User: What part of the target does this binder cover?

Expert: It covers a patch of strand, loop and helix on a Rieske (2Fe-2S) iron-sulfur domain protein from Deinococci. Proline and histidine rings lie there among acidic side chains and exposed backbone.

User: Here is the target sequence: MTENLIDVGAASDFPDNTMHPLELAGRSVLLVHQGGRFYALENRCTHKAYPLHTGELLEGAVKCEWHGAKFNLETGKPTLPAVKKVRLYDVRVQDGRVLVAIQEA

And here is the starting minibinder, 73 residues long: SSEERAFRAMLRLLRRAIRTRDPAAMRNYIKAWLKKNKSKDSRRALLKGIKKMPGSKEAIEIFERLMKEFPPP

Folding the sequences together gives this model.
């Protein structure tokens, strides 16, 4: 139930249209900067558990390299062959810093 | 300038990817740069920066391969 806001760096450290594999509080997180917005999602394809950062950043989605499942950046919803959403994490930009909300188990 | 800040940020990201031996991150950062920066000068500048990094051989090979896939106009 406790939420940790983790400062992952200055917003200027993450160029537009890039994705960044991070380890935050023991979780594998993919930070995405696209269209002036930041997104954070579990860095794991729900089809075969491969890291998502090895794939491709598309407009509004990340595509898994292995079987081409796409995951929506706003909702985590997949396309086939994946059927389960990826977990999303709240991201905030405060005073030029990027903060990712990680819930303690 | 915003262009200079973006370039320095890309160098820091690539340095970390090289340090952690993450070729997928190297590839994705370089691809993002090549798609946004079409001039030979901007591309040459990134390669020069990569060459100065310890352990950069794999990143250089990735860069050269992606230059063939995304050639300058």
């Amino acid at each position: 139930m406790t939420e940790n806001l983790i400062d992952v760096g200055a917003a200027s450290d993450f160029p537009d249209n890039t994705m960044h594999p991070l380890e935050l509080a023991g979780r594998s997180v993919l930070l995405v900067h696209q269209g002036g917005r930041f997104y954070a999602l579990e860095n794991r394809c729900t089809h075969k558990a491969y890291p998502l950062h090895t794939g491709e950043l598309l407009e509004g989605a990340v595509k898994c390299e292995w079987h081409g499942a796409k995951f929506n950046l706003e909702t985590g919803k997949p396309t086939l062959p994946a059927v389960k959403k990826v977990r999303l994490y709240d991201v905030r930009v405060q005073d030029g810093r990027v903060l990712v909300a990680i819930q303690e188990a | 300038s915003s262009e200079e800040r973006a370039f320095r940020a890309m160098l820091r990201l690539l340095r970390r990817a090289i340090r952690t031996r993450d070729p997928a991150a190297m590839r994705n950062y370089i691809k993002a740069w090549l798609k946004k920066n079409k001039s030979k000068d901007s591309r040459r500048a990134l390669l020069k920066g990569i060459k100065k990094m310890p352990g950069s051989k794999e990143a250089i090979e990735i860069f050269e391969r992606l230059m063939k896939e995304f050639p300058p106009p």

How do they meet?

Expert: Every structure and binding effect discussed here is computed, not measured. On the binder's first helix, Ala9, Met10 and Leu13 gather around target Pro15, while Arg12 forms a salt bridge with target Asp13. Binder Asp22, in a loop, hydrogen-bonds to target His53. On the second helix, Ala24 rests against target Thr54, Arg27 and Asn28 bond to the target backbone from His53 to Gly55, and Tyr29 meets target Thr18 and His20.

User: Binder Lys36, on the second helix, has no steady contact with the target. Should I expect Lys36Ala to leave binding intact, or change it?

Expert: Change it, for the better, according to the prediction. Alanine makes no lasting contact either, so the interface doesn't explain the gain. This candidate becomes the running best.

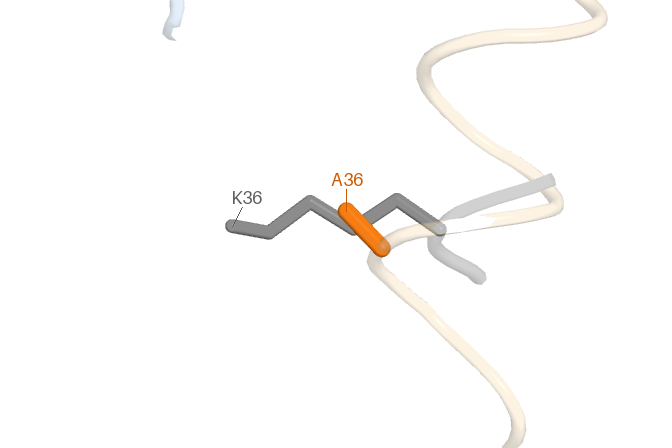
The binder's Lys36Ala site, with the old side chain gray and the new one orange; target residues, blue in these close-ups, are too distant to appear. Each close-up shows one of several predicted models, with close polar atoms joined by dashes; the discussion ignores those that don't recur across predictions.

User: Binder Arg19 on the first helix and Asp41 on the third are both off the interface. Could Arg19Lys with Asp41Ala give a tighter hold?

Expert: No, the predicted hold stays similar. Neither replacement engages the target, and neither is kept.

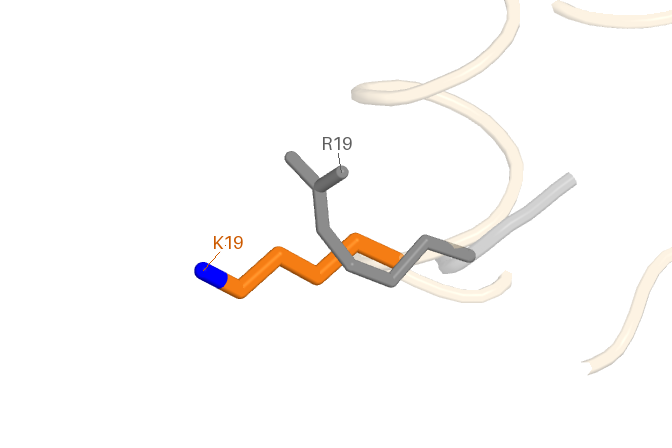
The binder's Arg19Lys site, with no target residue nearby.

User: Binder Leu13 lies against target Pro15 and His20. Suppose someone swapped in Leu13Lys. Would that be an upgrade?

Expert: No, a large predicted downgrade. The binder no longer has a reliable placement on the target. Those rings probably need a nonpolar partner, and burying a charge against them would be costly.

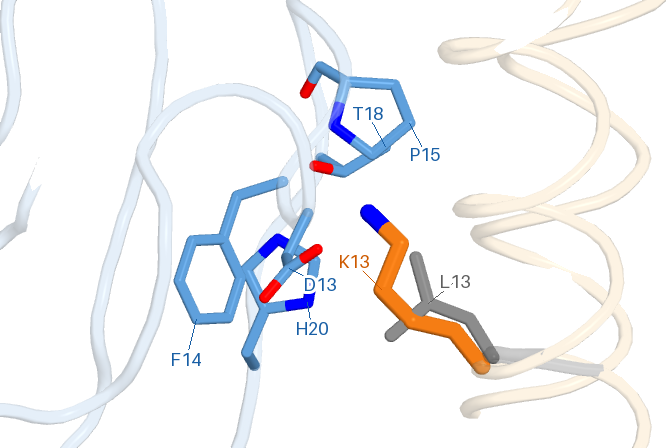
Leu13Lys laid onto the earlier pose, near target Asp13, Pro15, Thr18 and His20.

User: Binder Arg5, on the first helix, grazes target Ser12. Is the Arg5Asn candidate an improvement over the running best?

Expert: No, its modelled binding is on par. Asparagine brushes the same serine, suggesting that this edge contact matters little. Arg5 stays.

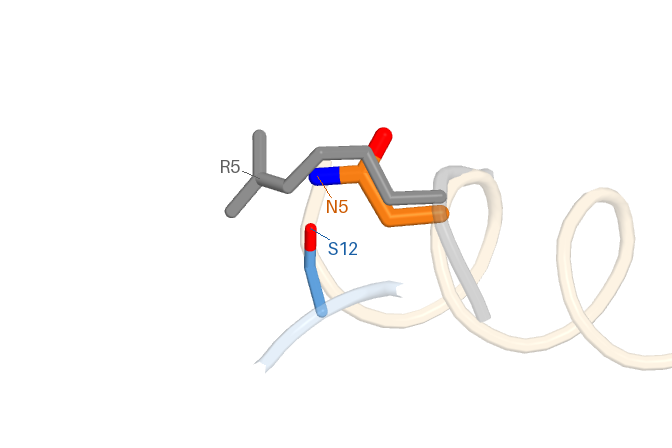
Arg5Asn beside target Ser12.

User: Binder Asn28 hydrogen-bonds to the backbone of target His53 and Gly55. Should I expect Asn28Lys to leave binding intact, or change it?

Expert: Change it, much for the worse, in the prediction. No dependable bound arrangement emerges. Asparagine's short amide can both donate and accept hydrogen bonds, a role that long, charged lysine probably cannot fill.

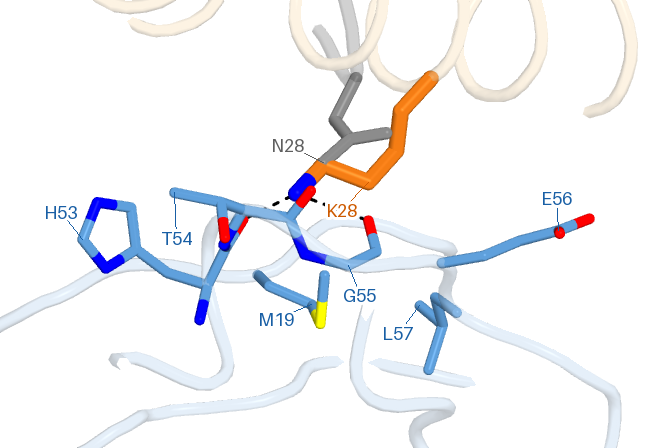
Asn28Lys with target Met19 and the stretch from His53 to Leu57.

User: Binder Ala25, on the second helix, makes no lasting target contact. Could Ala25Leu tighten the hold?

Expert: Yes, a far tighter hold is predicted. Leucine reaches target Pro21 and His53, likely filling space against their rings that alanine leaves empty. The running best now carries Lys36Ala and Ala25Leu.

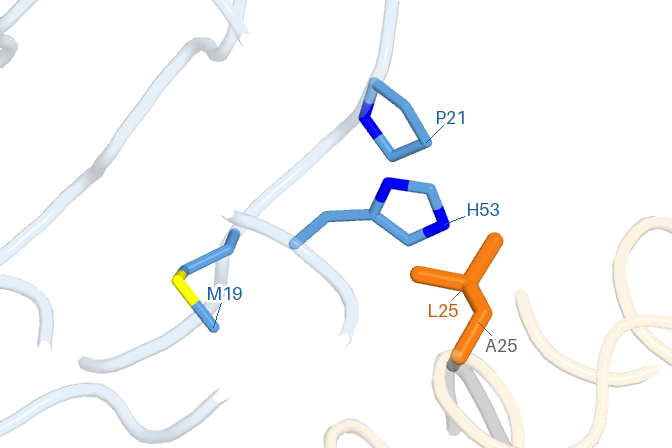
Ala25Leu among target Met19, Pro21 and His53.

User: Binder Lys48 and Gly49, on the third helix, sit away from the target. Would swapping in Lys48Glu and Gly49Ala be an upgrade?

Expert: No, a downgrade in computed binding. Both positions remain off the interface, so contacts offer no explanation, and neither mutation can be blamed alone.

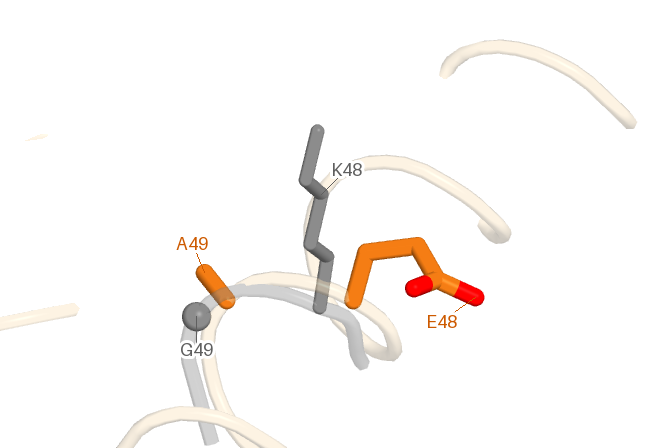
Lys48Glu and Gly49Ala, with no target residue close enough to draw.

User: Binder Lys57, on the fourth helix, has no steady target partner. Does Lys57Gly improve on the running best?

Expert: No, it's predicted to be on par. Glycine also stays clear of the target, and the mutation is not carried forward.

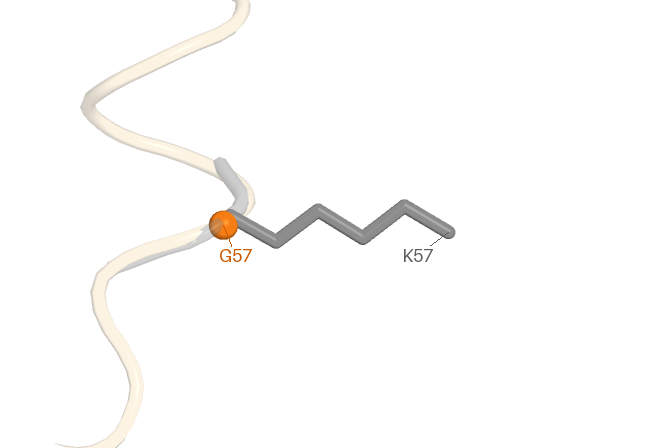
The binder's Lys57Gly site, with no target residue in range.

User: In the running best, binder Arg27 bonds to the backbone of target Thr54 and Gly55, and Ala32 on the same helix skims target Asn17 and Thr18. Would Arg27Lys with Ala32Glu leave binding intact, or change it?

Expert: Change it, and the prediction is much worse. Glu32 rests against target Asn17 and hydrogen-bonds to it, but Lys27 has no steady contact, and binder Asn28 loses its bonds to target His53 and Gly55. The lost backbone bonds seem to outweigh the gain, though the mutations' effects can't be separated.

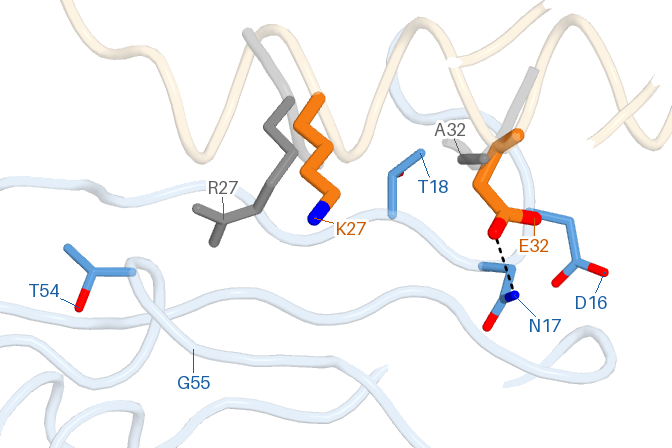
Ala32Glu and Arg27Lys with target Asp16, Asn17, Thr18, Thr54 and Gly55.

User: Binder Asn28 reaches the backbone of target His53 and Gly55, and glutamine has the same amide group. Could Asn28Gln give a tighter hold?

Expert: No, a looser hold is expected. Gln28 instead lies against target Met19 and bonds to its backbone, while binder Arg27 lets go of target Thr54 and Gly55. The extra carbon probably places the amide too far out to preserve the surrounding bonds.

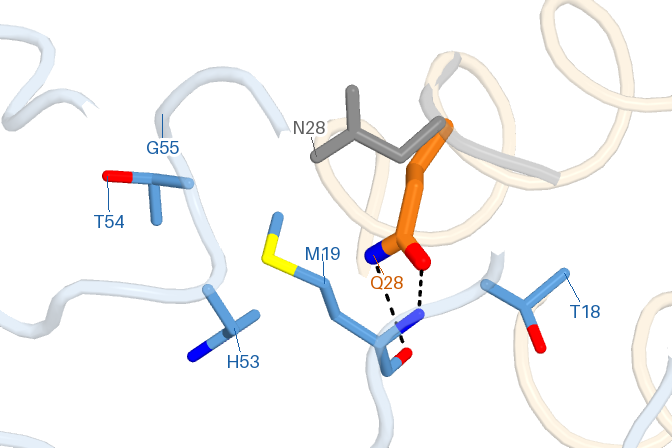
Asn28Gln near target Thr18, Met19, His53, Thr54 and Gly55.

User: Binder Ala6, on the first helix, only just reaches target Pro15. Suppose someone swapped in Ala6Leu. Would that be an upgrade?

Expert: No, more of a wash, as modelled. Leucine sits more fully against Pro15, but binder Arg27 loses its bond to target Gly55. The changes may cancel, and Ala6 stays.

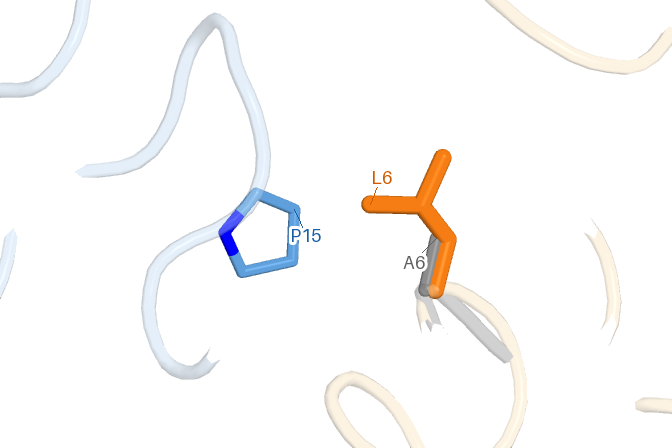
Ala6Leu beside target Pro15.

User: Binder Arg65, on the fourth helix, is off the interface, whereas Asn28 bonds to target His53 and Gly55. Is the candidate with Asn28His and Arg65Glu an improvement?

Expert: No, it's a large step backward in predicted binding. His28 bonds to the backbone of target Met19 and presses against Met19, Pro21 and His53, while Glu65 finds no partner. The binder shifts: its Leu13 gains target Phe14, but its Met10, Asp22 and Ala24 lose target Pro15, His53 and Thr54, respectively. The bulkier ring may force the move, though this pair doesn't isolate it.

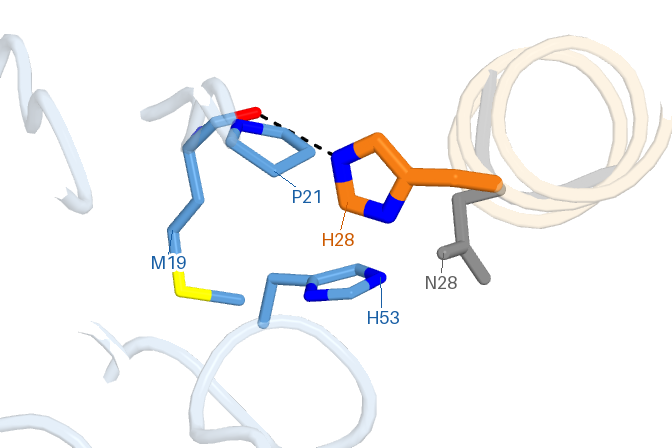
Asn28His near target Met19, Pro21 and His53, with the old binder laid onto the new pose.

User: Binder Lys40, on the third helix, has no stable target contact. Should I expect Lys40Glu, paired with Asn28His at that same backbone-bonding position, to leave binding intact?

Expert: Expect a change, far for the worse. His28 again bonds to the target's Met19 backbone and meets Pro21 and His53, and Glu40 stays unengaged. The binder shifts, pulling Met10 off target Pro15, and Leu13 off Pro15 and His20. Histidine is the likely cause, since both shifted candidates share it.

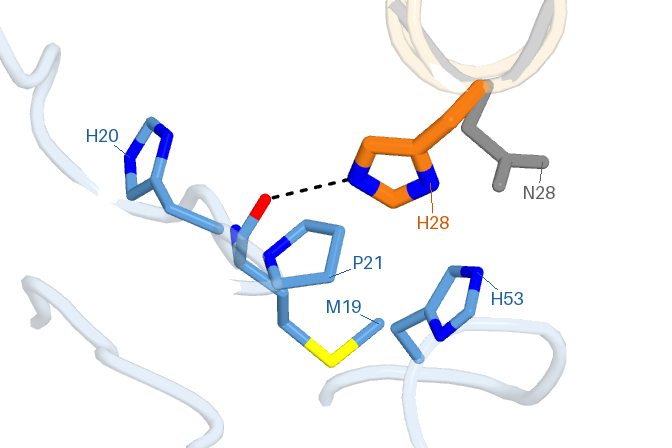
Asn28His by target Met19, His20, Pro21 and His53, with the old binder superposed on the new pose.

User: Leucine is close in size to binder Asn28, the partner of target His53 and Gly55. Could Asn28Leu give a tighter hold?

Expert: No, the computed hold is far looser, with no trustworthy docking position. Leucine's side chain cannot hydrogen-bond, which suggests that size alone is not enough here.

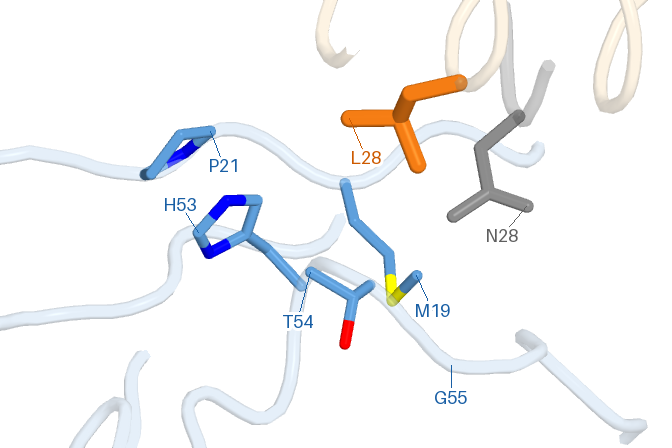
Asn28Leu with target Met19, Pro21, His53, Thr54 and Gly55.

User: Binder Met10 leans on target Pro15, and binder Asp22 bonds to target His53. Would swapping in Met10Phe and Asp22Asn be an upgrade?

Expert: No, a steep predicted downgrade, and the binder's placement becomes uncertain. A rigid phenyl ring may crowd Pro15, or a neutral amide may suit His53 less than a carboxylate does. Either or both could be responsible.

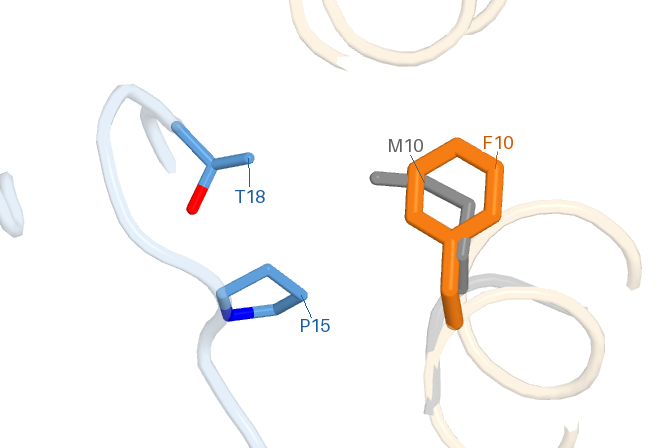
Met10Phe laid onto the earlier pose, beside target Pro15 and Thr18.

User: Back at binder Leu13, which covers target Pro15 and His20, is Leu13Asn an improvement over the running best?

Expert: No, it's a predicted step backward. Asparagine bonds to the backbone of target Asp13 but gives up the ring contacts. As with lysine, a polar side chain seems a poor substitute for nonpolar packing.

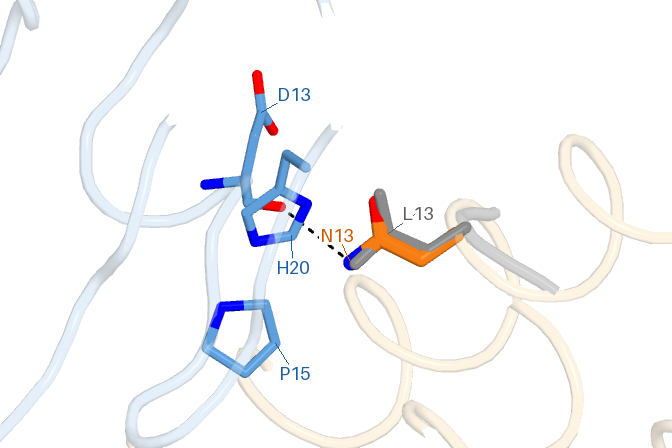
Leu13Asn with target Asp13, Pro15 and His20.

User: Binder Ala24 rests against target Thr54. Should I expect Ala24Glu to leave binding intact, or change it?

Expert: Change it, greatly for the worse, as computed. Glutamate still touches Thr54, but binder Arg27 loses its backbone bonds, and a salt bridge between binder Lys31 and target Glu56 disappears. Added bulk, or negative charge near Glu56, may unsettle this stretch.

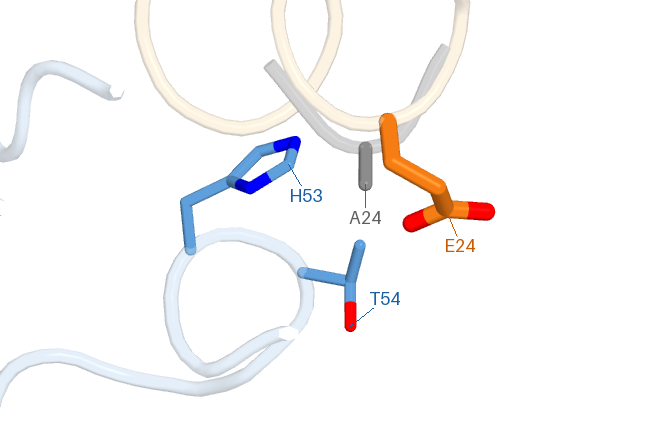
Ala24Glu next to target His53 and Thr54.

User: Could Asn28Ser, a smaller polar residue where the binder bonds to target His53 and Gly55, tighten the hold?

Expert: No, a much looser hold is predicted. Serine merely brushes target Met19, and binder Arg27 loses its bonds to target Thr54 and Gly55. Serine is probably too short to span the gap that asparagine bridges.

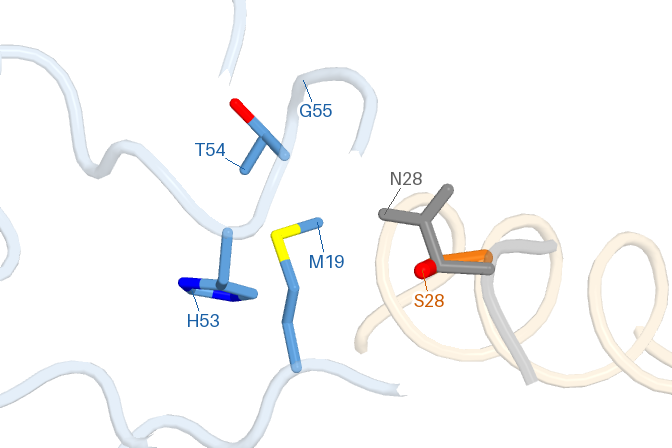
Asn28Ser near target Met19, His53, Thr54 and Gly55.

User: Suppose someone swapped in Met10Ile and Asp22Glu, where the binder meets target Pro15 and His53, respectively. Would that be an upgrade?

Expert: Yes, a large predicted upgrade, and both join the running best. Ile10 keeps the Pro15 contact and Glu22 the His53 bond. Binder Leu25 now also reaches target Met19. Binder Asn28 gains target Thr18 and a backbone bond to Asn17 while losing its bond to His53, and binder Arg27 releases target Thr54 and Gly55. A compact nonpolar side chain and a longer acid may let the helices seat better, but neither earns the credit alone.

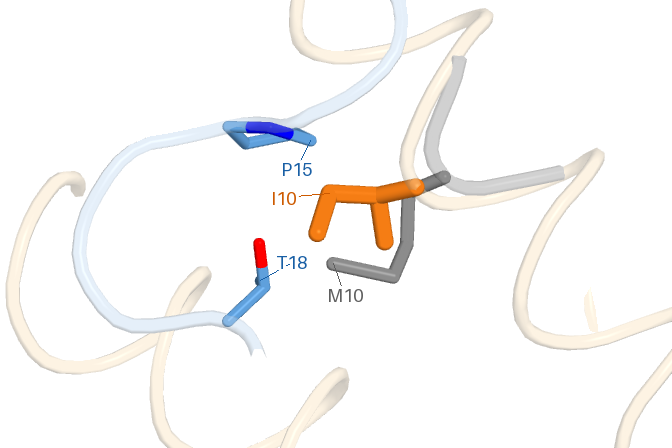
Met10Ile beside target Pro15 and Thr18.

User: Which design is best overall?

Expert: The one carrying Met10Ile, Asp22Glu, Ala25Leu and Lys36Ala. Its predicted binding is far better than the starting design's, and its interface is modelled with confidence.

Its sequence is: SSEERAFRAILRLLRRAIRTREPALMRNYIKAWLKANKSKDSRRALLKGIKKMPGSKEAIEIFERLMKEFPPP

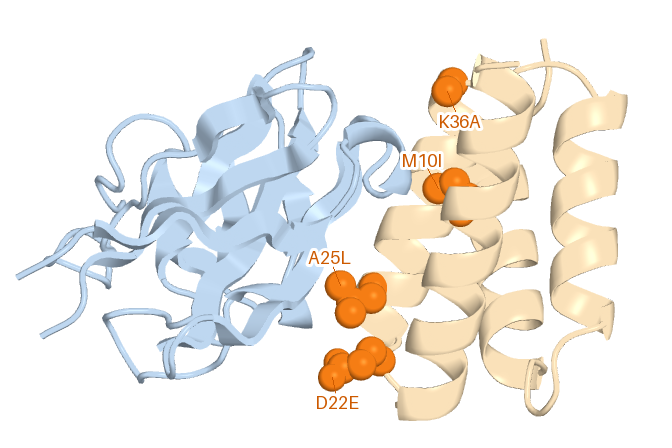
The whole final complex, with the target pale blue, the binder pale orange and side chains that differ from the start as orange spheres.

User: So what does this target want from a binder?

Expert: The predictions favor aliphatic side chains against its rings: binder Ala9, Ile10 and Leu13 around target Pro15, with Leu13 also on His20, and binder Leu25 against target Met19, Pro21 and His53. Leu25 brings the largest gain traceable to a single mutation.

At binder position 28 they favor asparagine over every alternative tried, although its partners can change: in the best design it bonds to the backbone of target Asn17 and Met19. Beside it, binder Tyr29 lies on target Thr18 and also bonds to the Met19 backbone. Charged binder residues complete the interface, with Arg12 on target Asp13, Glu22 on target His53 and Lys31 on target Glu56. The binder's small Ala24 and Ala32 fit against target Thr54 and Asn17.

The predictions argue against polar residues at binder position 13, glutamate at 24 and replacing Asn28. Met10Phe with Asp22Asn, and Arg27Lys with Ala32Glu, fare poorly as pairs. Mutations away from the interface can help, hurt or do nothing, and a new contact tends to disappoint when it costs the surrounding packing.